# A minibinder for glycine cleavage system H protein 1

The target is glycine cleavage system H protein 1.

Target sequence: MSELRFTEDHEWLRVEADGSVTVGITAYAQNALGDVVFVQLPELQQYEKGNEASTVESVKAASGVYMPLTGEVVEVNGQLEDSPELVNEDPMGEGWFFRFIPADAEAVTALLDQDAYDRLLKANDDA

Starting binder: MRMIKFEDLNPDDLTPEELKYLEALEELREMYEKTDDKEEKKNIKKQIRVASQFLRESRKKRQ

The predicted pose of the binder on its target:
Amino acid sequence: MSELRFTEDHEWLRVEADGSVTVGITAYAQNALGDVVFVQLPELQQYEKGNEASTVESVKAASGVYMPLTGEVVEVNGQLEDSPELVNEDPMGEGWFFRFIPADAEAVTALLDQDAYDRLLKANDDA
Amino acid sequence: MRMIKFEDLNPDDLTPEELKYLEALEELREMYEKTDDKEEKKNIKKQIRVASQFLRESRKKRQ
Repeated sequence: MSELRFTEDHEWLRVEADGSVTVGITAYAQNALGDVVFVQLPELQQYEKGNEASTVESVKAASGVYMPLTGEVVEVNGQLEDSPELVNEDPMGEGWFFRFIPADAEAVTALLDQDAYDRLLKANDDA
Repeated sequence: MRMIKFEDLNPDDLTPEELKYLEALEELREMYEKTDDKEEKKNIKKQIRVASQFLRESRKKRQ
């Protein structure tokens, strides 16, 4: 049973049955952005960790989404081109951004699990 | 993701044309928040997209 992993930059990652990893932004991140007006999805190609893979534009902000791990993007959520509001409405489901094959499958397990991410969010709110 | 709010941009770092688009974005957001008309919101979002993309591309080219 795969569990979600998270980055400190508020991306979620889900390892699929075939070993690919689906990426989106968390409910916290979409709330901070406000209403999304455009998503620029990545190309189907190799990215290094930290490369800008995607951008998100909202009514009040623009944001870069950076590749959470080195790997090859193999699929994008084309629905976001006409329906960017899916990022707000279902960020953890139909609002997914892209799917990639990580160069090192074990790197995903070093990312935050749900409890660690929840603690990160709580620490940010208490500060 | 790494977010840059339009309200946090420093006007002194912008060209006159970029500043014009930033001011338009501020007005468009206010209009967006005040209207309940679905079709008007859709049109405002299109204008925000265009202005935001211009501002981002302009700043990217000169950095």

All structures and outcomes described here are computed predictions, and none has been measured in an experiment.

## The N-terminal loop and the two helices

Step 1 changes the binder's R to F at position 2 and Q to K at position 53, and scores far below the start. R2, in the N-terminal loop, forms a salt bridge with target D9, while Q53, in helix 2, rests on target F38. Phenylalanine cannot keep that charge pair, but the variant has no reliable pose, so the cause is uncertain.

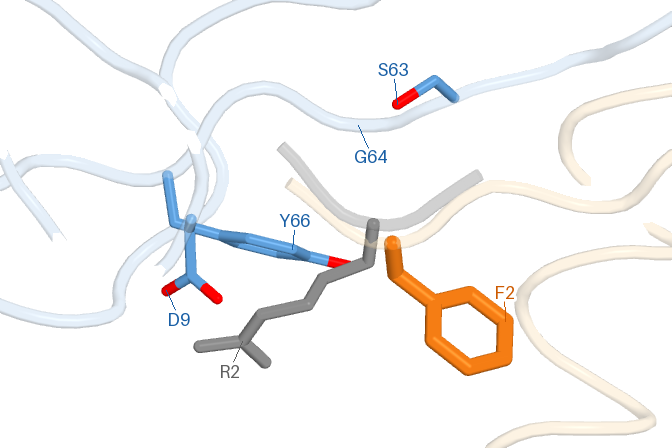
R to F at position 2 near target D9 and Y66, with the old side chain gray, the new one orange and target residues blue. These views use one predicted model apiece and draw its polar contacts as dashes; the description keeps to bonds found in a majority of the models.

Step 2 combines M to R at position 1, R to Y at position 29 and R to L at position 49, and ranks about level with the start, which remains the working design. M1 nestles against target I25, A29, L33 and V65, whereas arginine only grazes target D9. Y29, in helix 1, still meets target V59 and K60, and L49, in helix 2, reaches target V37 as well as F38. Either M1's packing matters little or the other substitutions compensate.

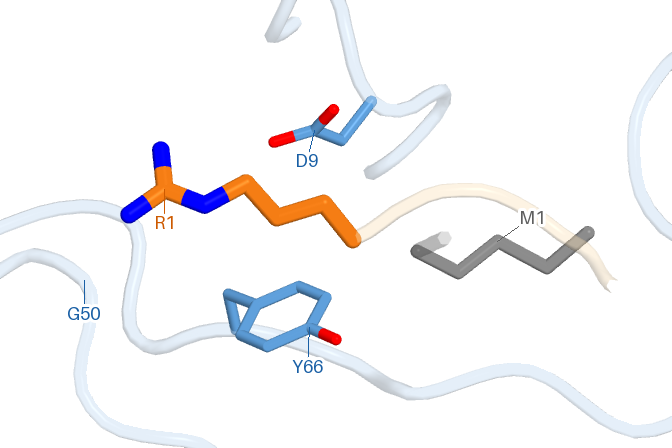
M to R at position 1 near target D9 and Y66, with the old binder laid onto the new pose.

Step 3, M to Y at position 3 with K to Q at position 5, ranks worse. In the loop, tyrosine keeps methionine's target partners, A32, L33, A61 and S63, and position 5 stays peripheral. The contacts do not explain the decline, though this mostly nonpolar patch may prefer a flexible chain.

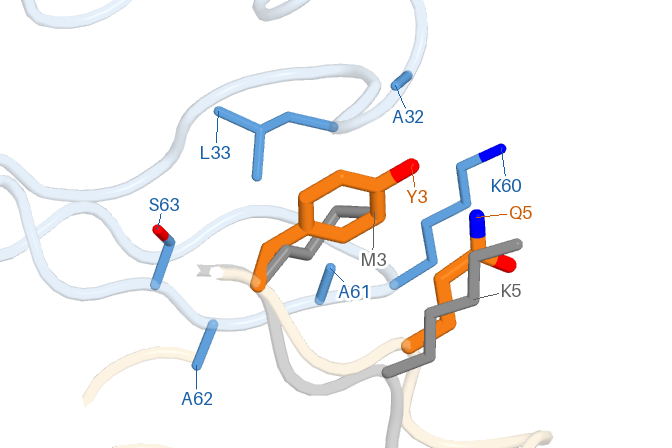
M to Y at position 3 and K to Q at position 5, near target A32, L33, K60 and A61.

Step 4 brings K to V at position 5, R to M at position 49 and S to Y at position 52, and is strongly disfavored by the calculation. In helix 2, R49 lies on target F38 and S52 hydrogen-bonds to target E57. Tyrosine may be too large for serine's space, but no dependable complex emerges to show it.

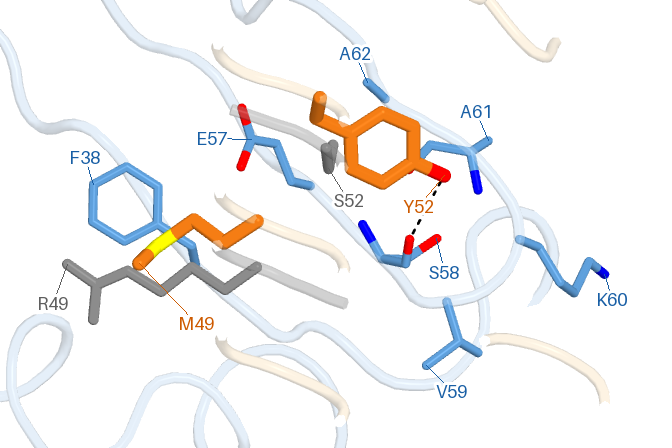
S to Y at position 52 and R to M at position 49, near target F38 and E57.

Step 5 makes Y to F at position 32 and R to T at position 49, and computed binding goes up. In helix 1, F32 gives up tyrosine's hydrogen bond to target D35 but stays against target V59, while T49 keeps the contact with target F38. Nonpolar packing may be enough at these sites, although neither substitution can be credited alone. This becomes the working design.

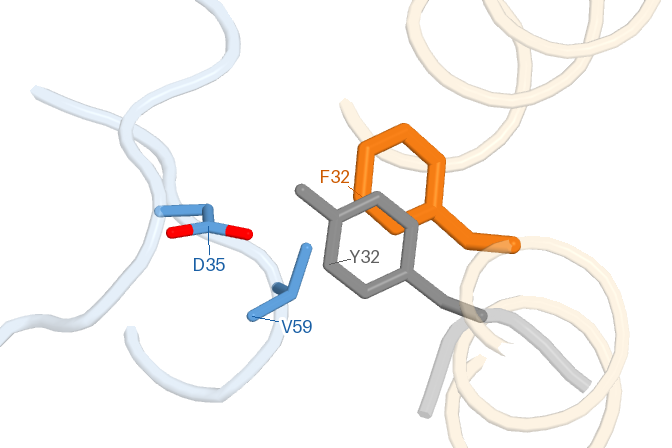
Y to F at position 32, beside target D35 and V59.

## Around target V37, V59 and A62

Step 6 tries R to V at position 29, I to Q at position 48 and R to N at position 56, and ranks far worse than the working design. Beforehand, R29 touches target V59 and I48 touches target V37. R56, in helix 2, forms a salt bridge with target E52 and a hydrogen bond with target Y66. The variant cannot be placed confidently; losing that charge or making position 48 polar could be responsible.

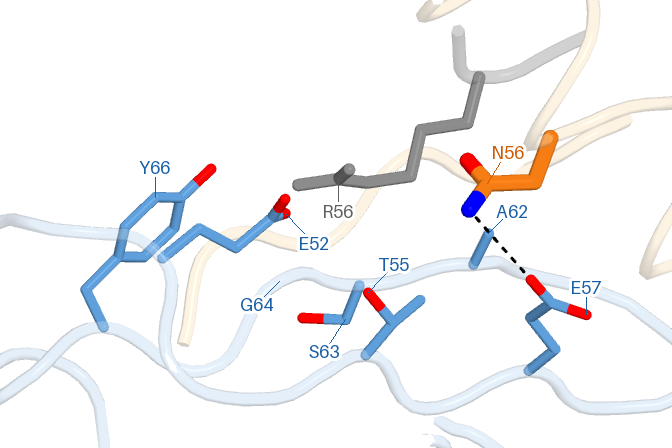
R to N at position 56, near target E52, S63 and Y66.

With M to Q at position 3 and K to D at position 45, step 7 sends computed binding sharply down. M3 sits against target A32, L33 and A61, and K45, in helix 2, leans on target V37. There is no trustworthy new pose, but an amide and a short acid are plausibly poor partners for these nonpolar surfaces.

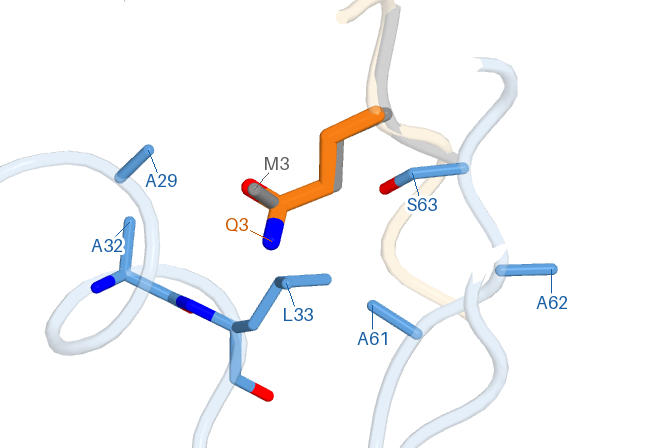
M to Q at position 3, near target A32, L33 and A61.

Step 8 pairs K to E at position 5 with K to W at position 45, and scores far below the working design. K5 only skims the target near its K60, and K45 contacts target V37. A bulky indole may not fit there, or losing positive charge may hurt against this acidic target. The pose is too uncertain to decide.

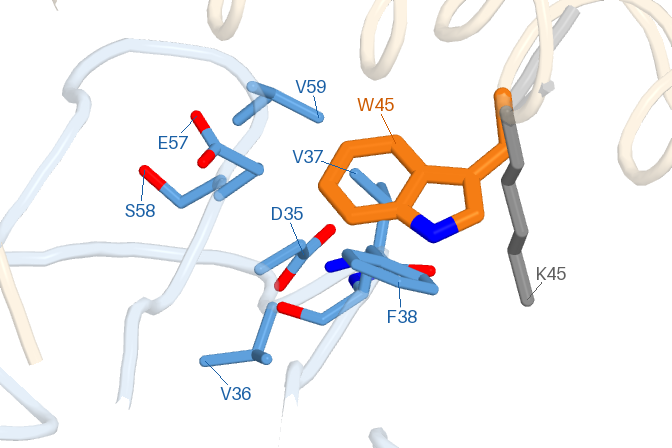
K to W at position 45 near target V37 and F38, with the variant laid onto the earlier pose.

Step 9 introduces M to S at position 1, I to M at position 4 and E to D at position 30, and ranks far better. S1 makes no lasting target contact, giving up M1's packing and its hydrogen bonds to target D9 and E11. M4 keeps the loop's backbone hydrogen bond to target A62, and position 30, in helix 1, stays off the interface. The contacts do not account for so large a gain. All three substitutions enter the working design.

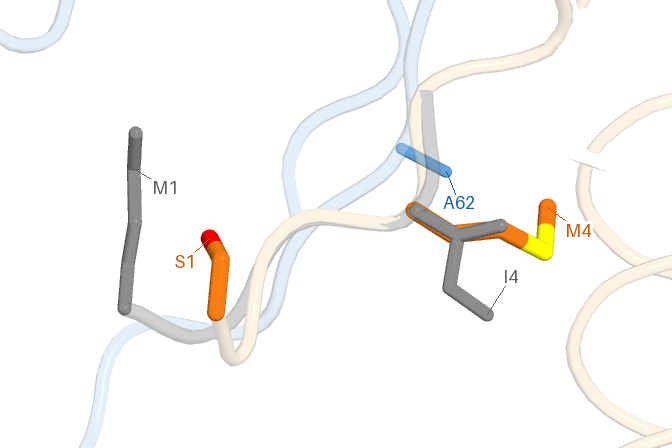
M to S at position 1 and I to M at position 4, with target A62 and the old binder laid onto the new pose.

## The loop and helix 1 around target D9 and K60

In step 10, F to Q at position 6, Q to Y at position 53 and R to Y at position 56 are together heavily disfavored. The loop's F6 lies across target V59, K60 and A61, Q53 now touches target E57, and R56 pairs with target E52. No convincing pose results, perhaps because a nonpolar anchor and a salt bridge disappear at once.

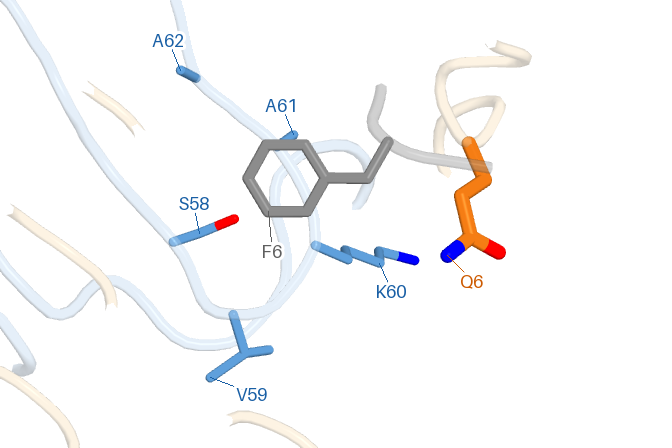
F to Q at position 6 near target V59, K60 and A61, with the variant laid onto the earlier pose.

Step 11, R to H at position 2 with S to A at position 52, leaves computed binding essentially unchanged. H2 loses the salt bridge to target D9 and only brushes target S63. A52 still touches target E57 but lacks the hydrogen-bonding hydroxyl. Both polar links therefore seem dispensable here. The working design stays as it is.

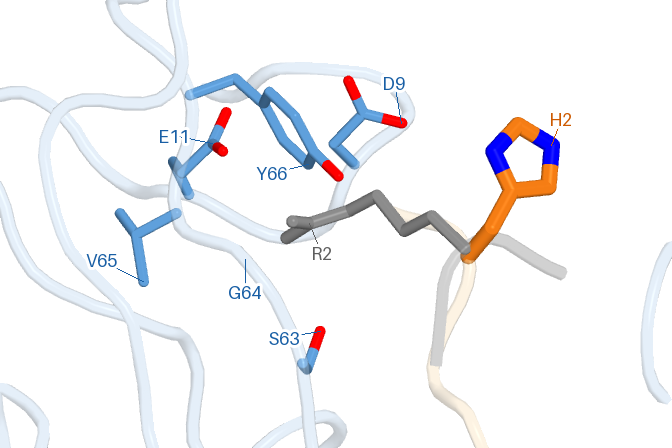
R to H at position 2, near target D9, S63 and Y66.

Step 12 takes R to H at position 2, M to I at position 3 and F to W at position 6, and scores below the working design. H2 now hydrogen-bonds to target D9. I3 loses target A32 and A61, and W6 trades target V59 for A62 while keeping its backbone bond to target K60. Since histidine is tolerated in step 11, altered packing at positions 3 and 6 is the likelier cause.

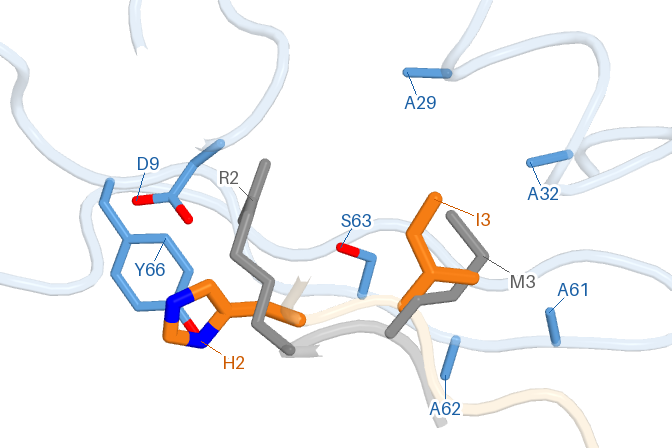
M to I at position 3 and R to H at position 2, near target D9, A32, A61 and Y66.

The calculation disfavors step 13, R to K at position 29 with F to Q at position 32. K29 keeps target V59 but leaves target K60, and Q32 makes only glancing contact with target V37 and V59. The binder's S52 also loses its hydrogen bond. Thinner nonpolar cover over target V59 may outweigh any relief from separating two positive charges.

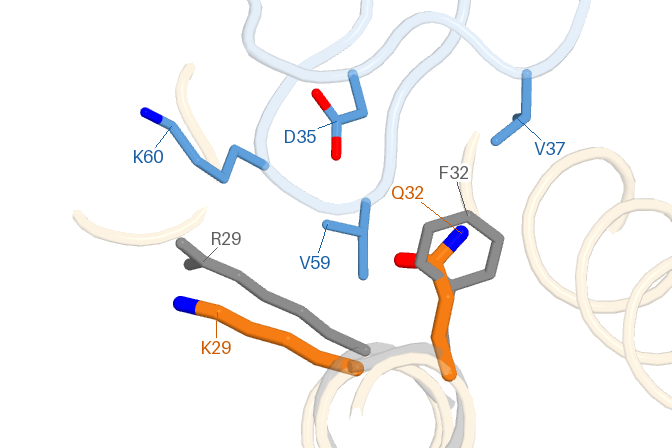
R to K at position 29 and F to Q at position 32, near target V37, V59 and K60.

## The target surface from E52 to Y66

Step 14 couples M to I at position 3 with R to I at position 56, and ranks far worse. I3 retains only target L33. I56 touches target E57 and A62 but cannot reproduce arginine's bonds to target E52 and Y66. Branched isoleucine seems to lack the reach needed at position 3 and the charge useful at position 56.

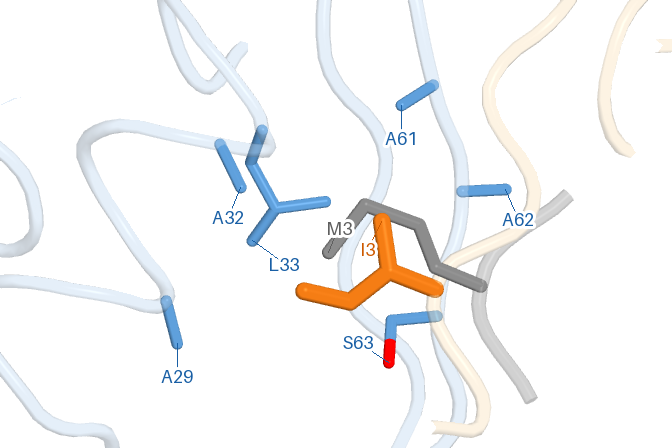
M to I at position 3, near target A32, L33, A61 and S63.

Step 15 makes M to I at position 3, F to Y at position 6 and R to Q at position 56, and computed binding drops steeply. I3 again reaches only target L33. Y6 gains a hydrogen bond to the backbone of target A61 but loses target V59, and Q56 keeps only target A62. The added bond apparently cannot offset these losses.

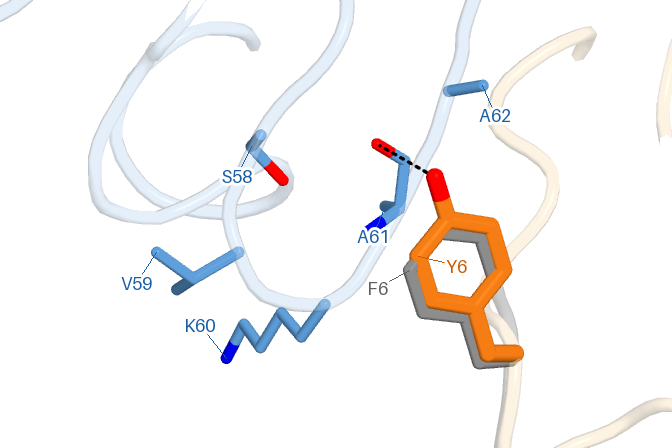
F to Y at position 6, near target V59, K60 and A61.

Step 16, F to I at position 6 with R to Y at position 56, scores far below the working design. It removes the ring lying on target V59, K60 and A61 and the charge facing target E52. As in step 10, the binder finds no reliable placement, and the two effects cannot be separated.

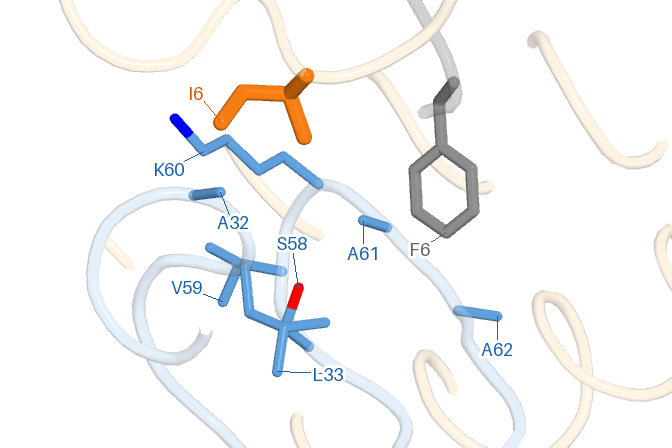
F to I at position 6 near target V59, K60 and A61, with the variant laid onto the earlier pose.

In step 17, M to I at position 4 and R to D at position 29 rank far worse. The restored I4 keeps the backbone bond to target A62. D29 loses target K60 despite its opposite charge, F32 leaves target V59, and S52 switches its hydrogen bond from target E57 to the backbone of target S58. Aspartate may unsettle the helices' seating, or M4 may matter more than its contacts suggest.

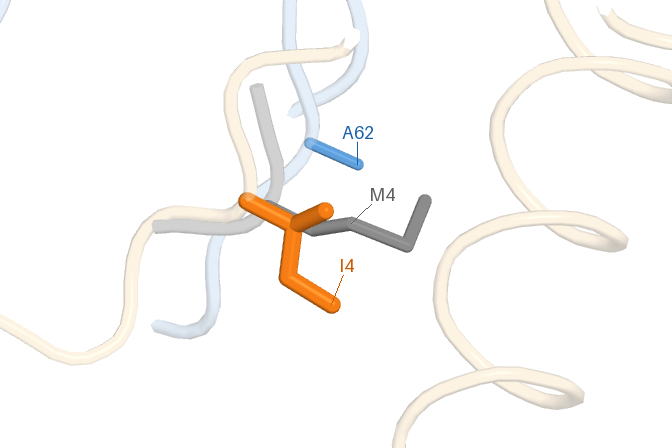
M to I at position 4, beside target A62.

Step 18 joins Q to D at position 53 with R to K at position 56, and is strongly disfavored. D53 puts a negative charge beside target E57. K56 preserves the salt bridge with target E52 but loses target A62, S63 and Y66. Repulsion between the acids may contribute, as may the loss of arginine's broad, hydrogen-bonding tip.

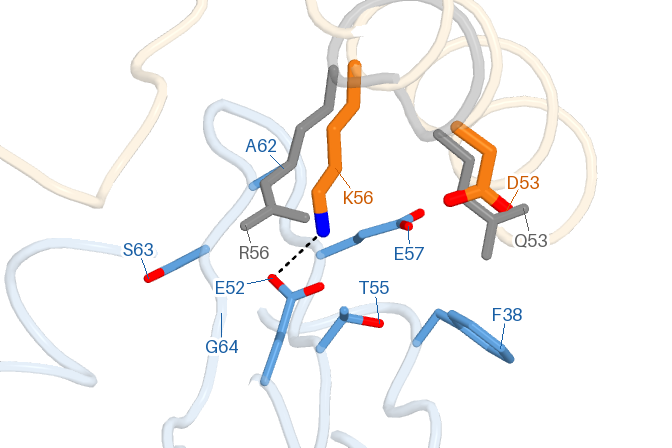
R to K at position 56 and Q to D at position 53, near target E52, E57 and S63.

Step 19 combines I to L at position 48, Q to R at position 53 and R to H at position 56, and computed binding goes far down. L48 hardly reaches target V59, whereas isoleucine meets both V37 and V59. R53 gains target F38 and a hydrogen bond to target Q40, while H56 bonds to target E57 but loses E52 and Y66. The new contacts seem a poor exchange for the old.

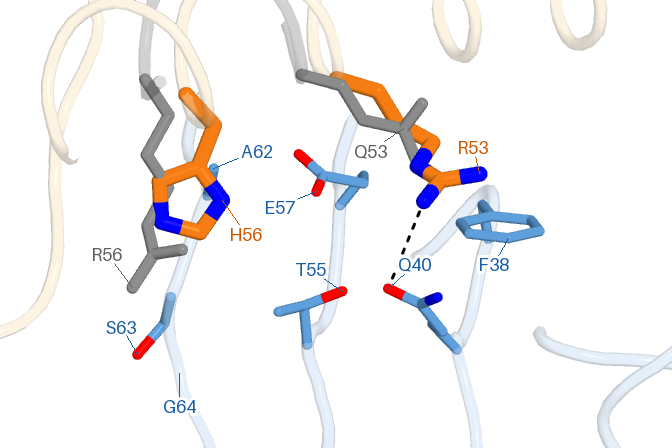
R to H at position 56 and Q to R at position 53, near target F38, Q40 and E57.

## The whole interface

The best design overall comes from step 9 and ranks far better than the start, with a confidently predicted interface. It carries M to S at position 1, I to M at position 4, E to D at position 30, Y to F at position 32 and R to T at position 49.

Final binder: SRMMKFEDLNPDDLTPEELKYLEALEELRDMFEKTDDKEEKKNIKKQITVASQFLRESRKKRQ

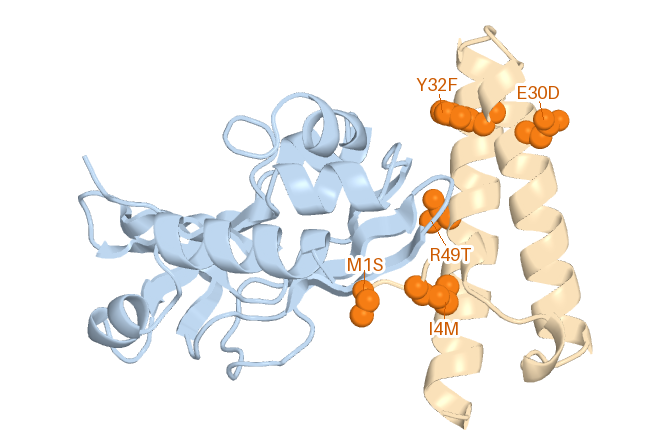
The final complex, with the target pale blue, the binder pale orange and side chains that differ from the start as orange spheres.

Because substitutions always arrive in groups, each positional preference is an inference. In the binder's loop, the predictions favor flexible methionine at position 3 against target A32, L33 and A61, and phenylalanine at position 6 over target V59, K60 and A61. Backbone hydrogen bonds from positions 4 and 6 hold the loop alongside. S1, M4 and D30 are favored as a set, while the side-chain polar bonds at positions 2 and 52 appear optional.

On the helices, the predictions favor covering target V37, F38 and V59 with F32, I48, T49 and the long side chains of R29 and K45. They also favor arginine at position 56, which reaches both target E52 and Y66; every variant replacing it ranks far worse. They argue against acids at positions 29, 45 and 53, large rings at positions 45 and 52, and glutamine in place of the nonpolar side chains at positions 3, 6, 32 and 48.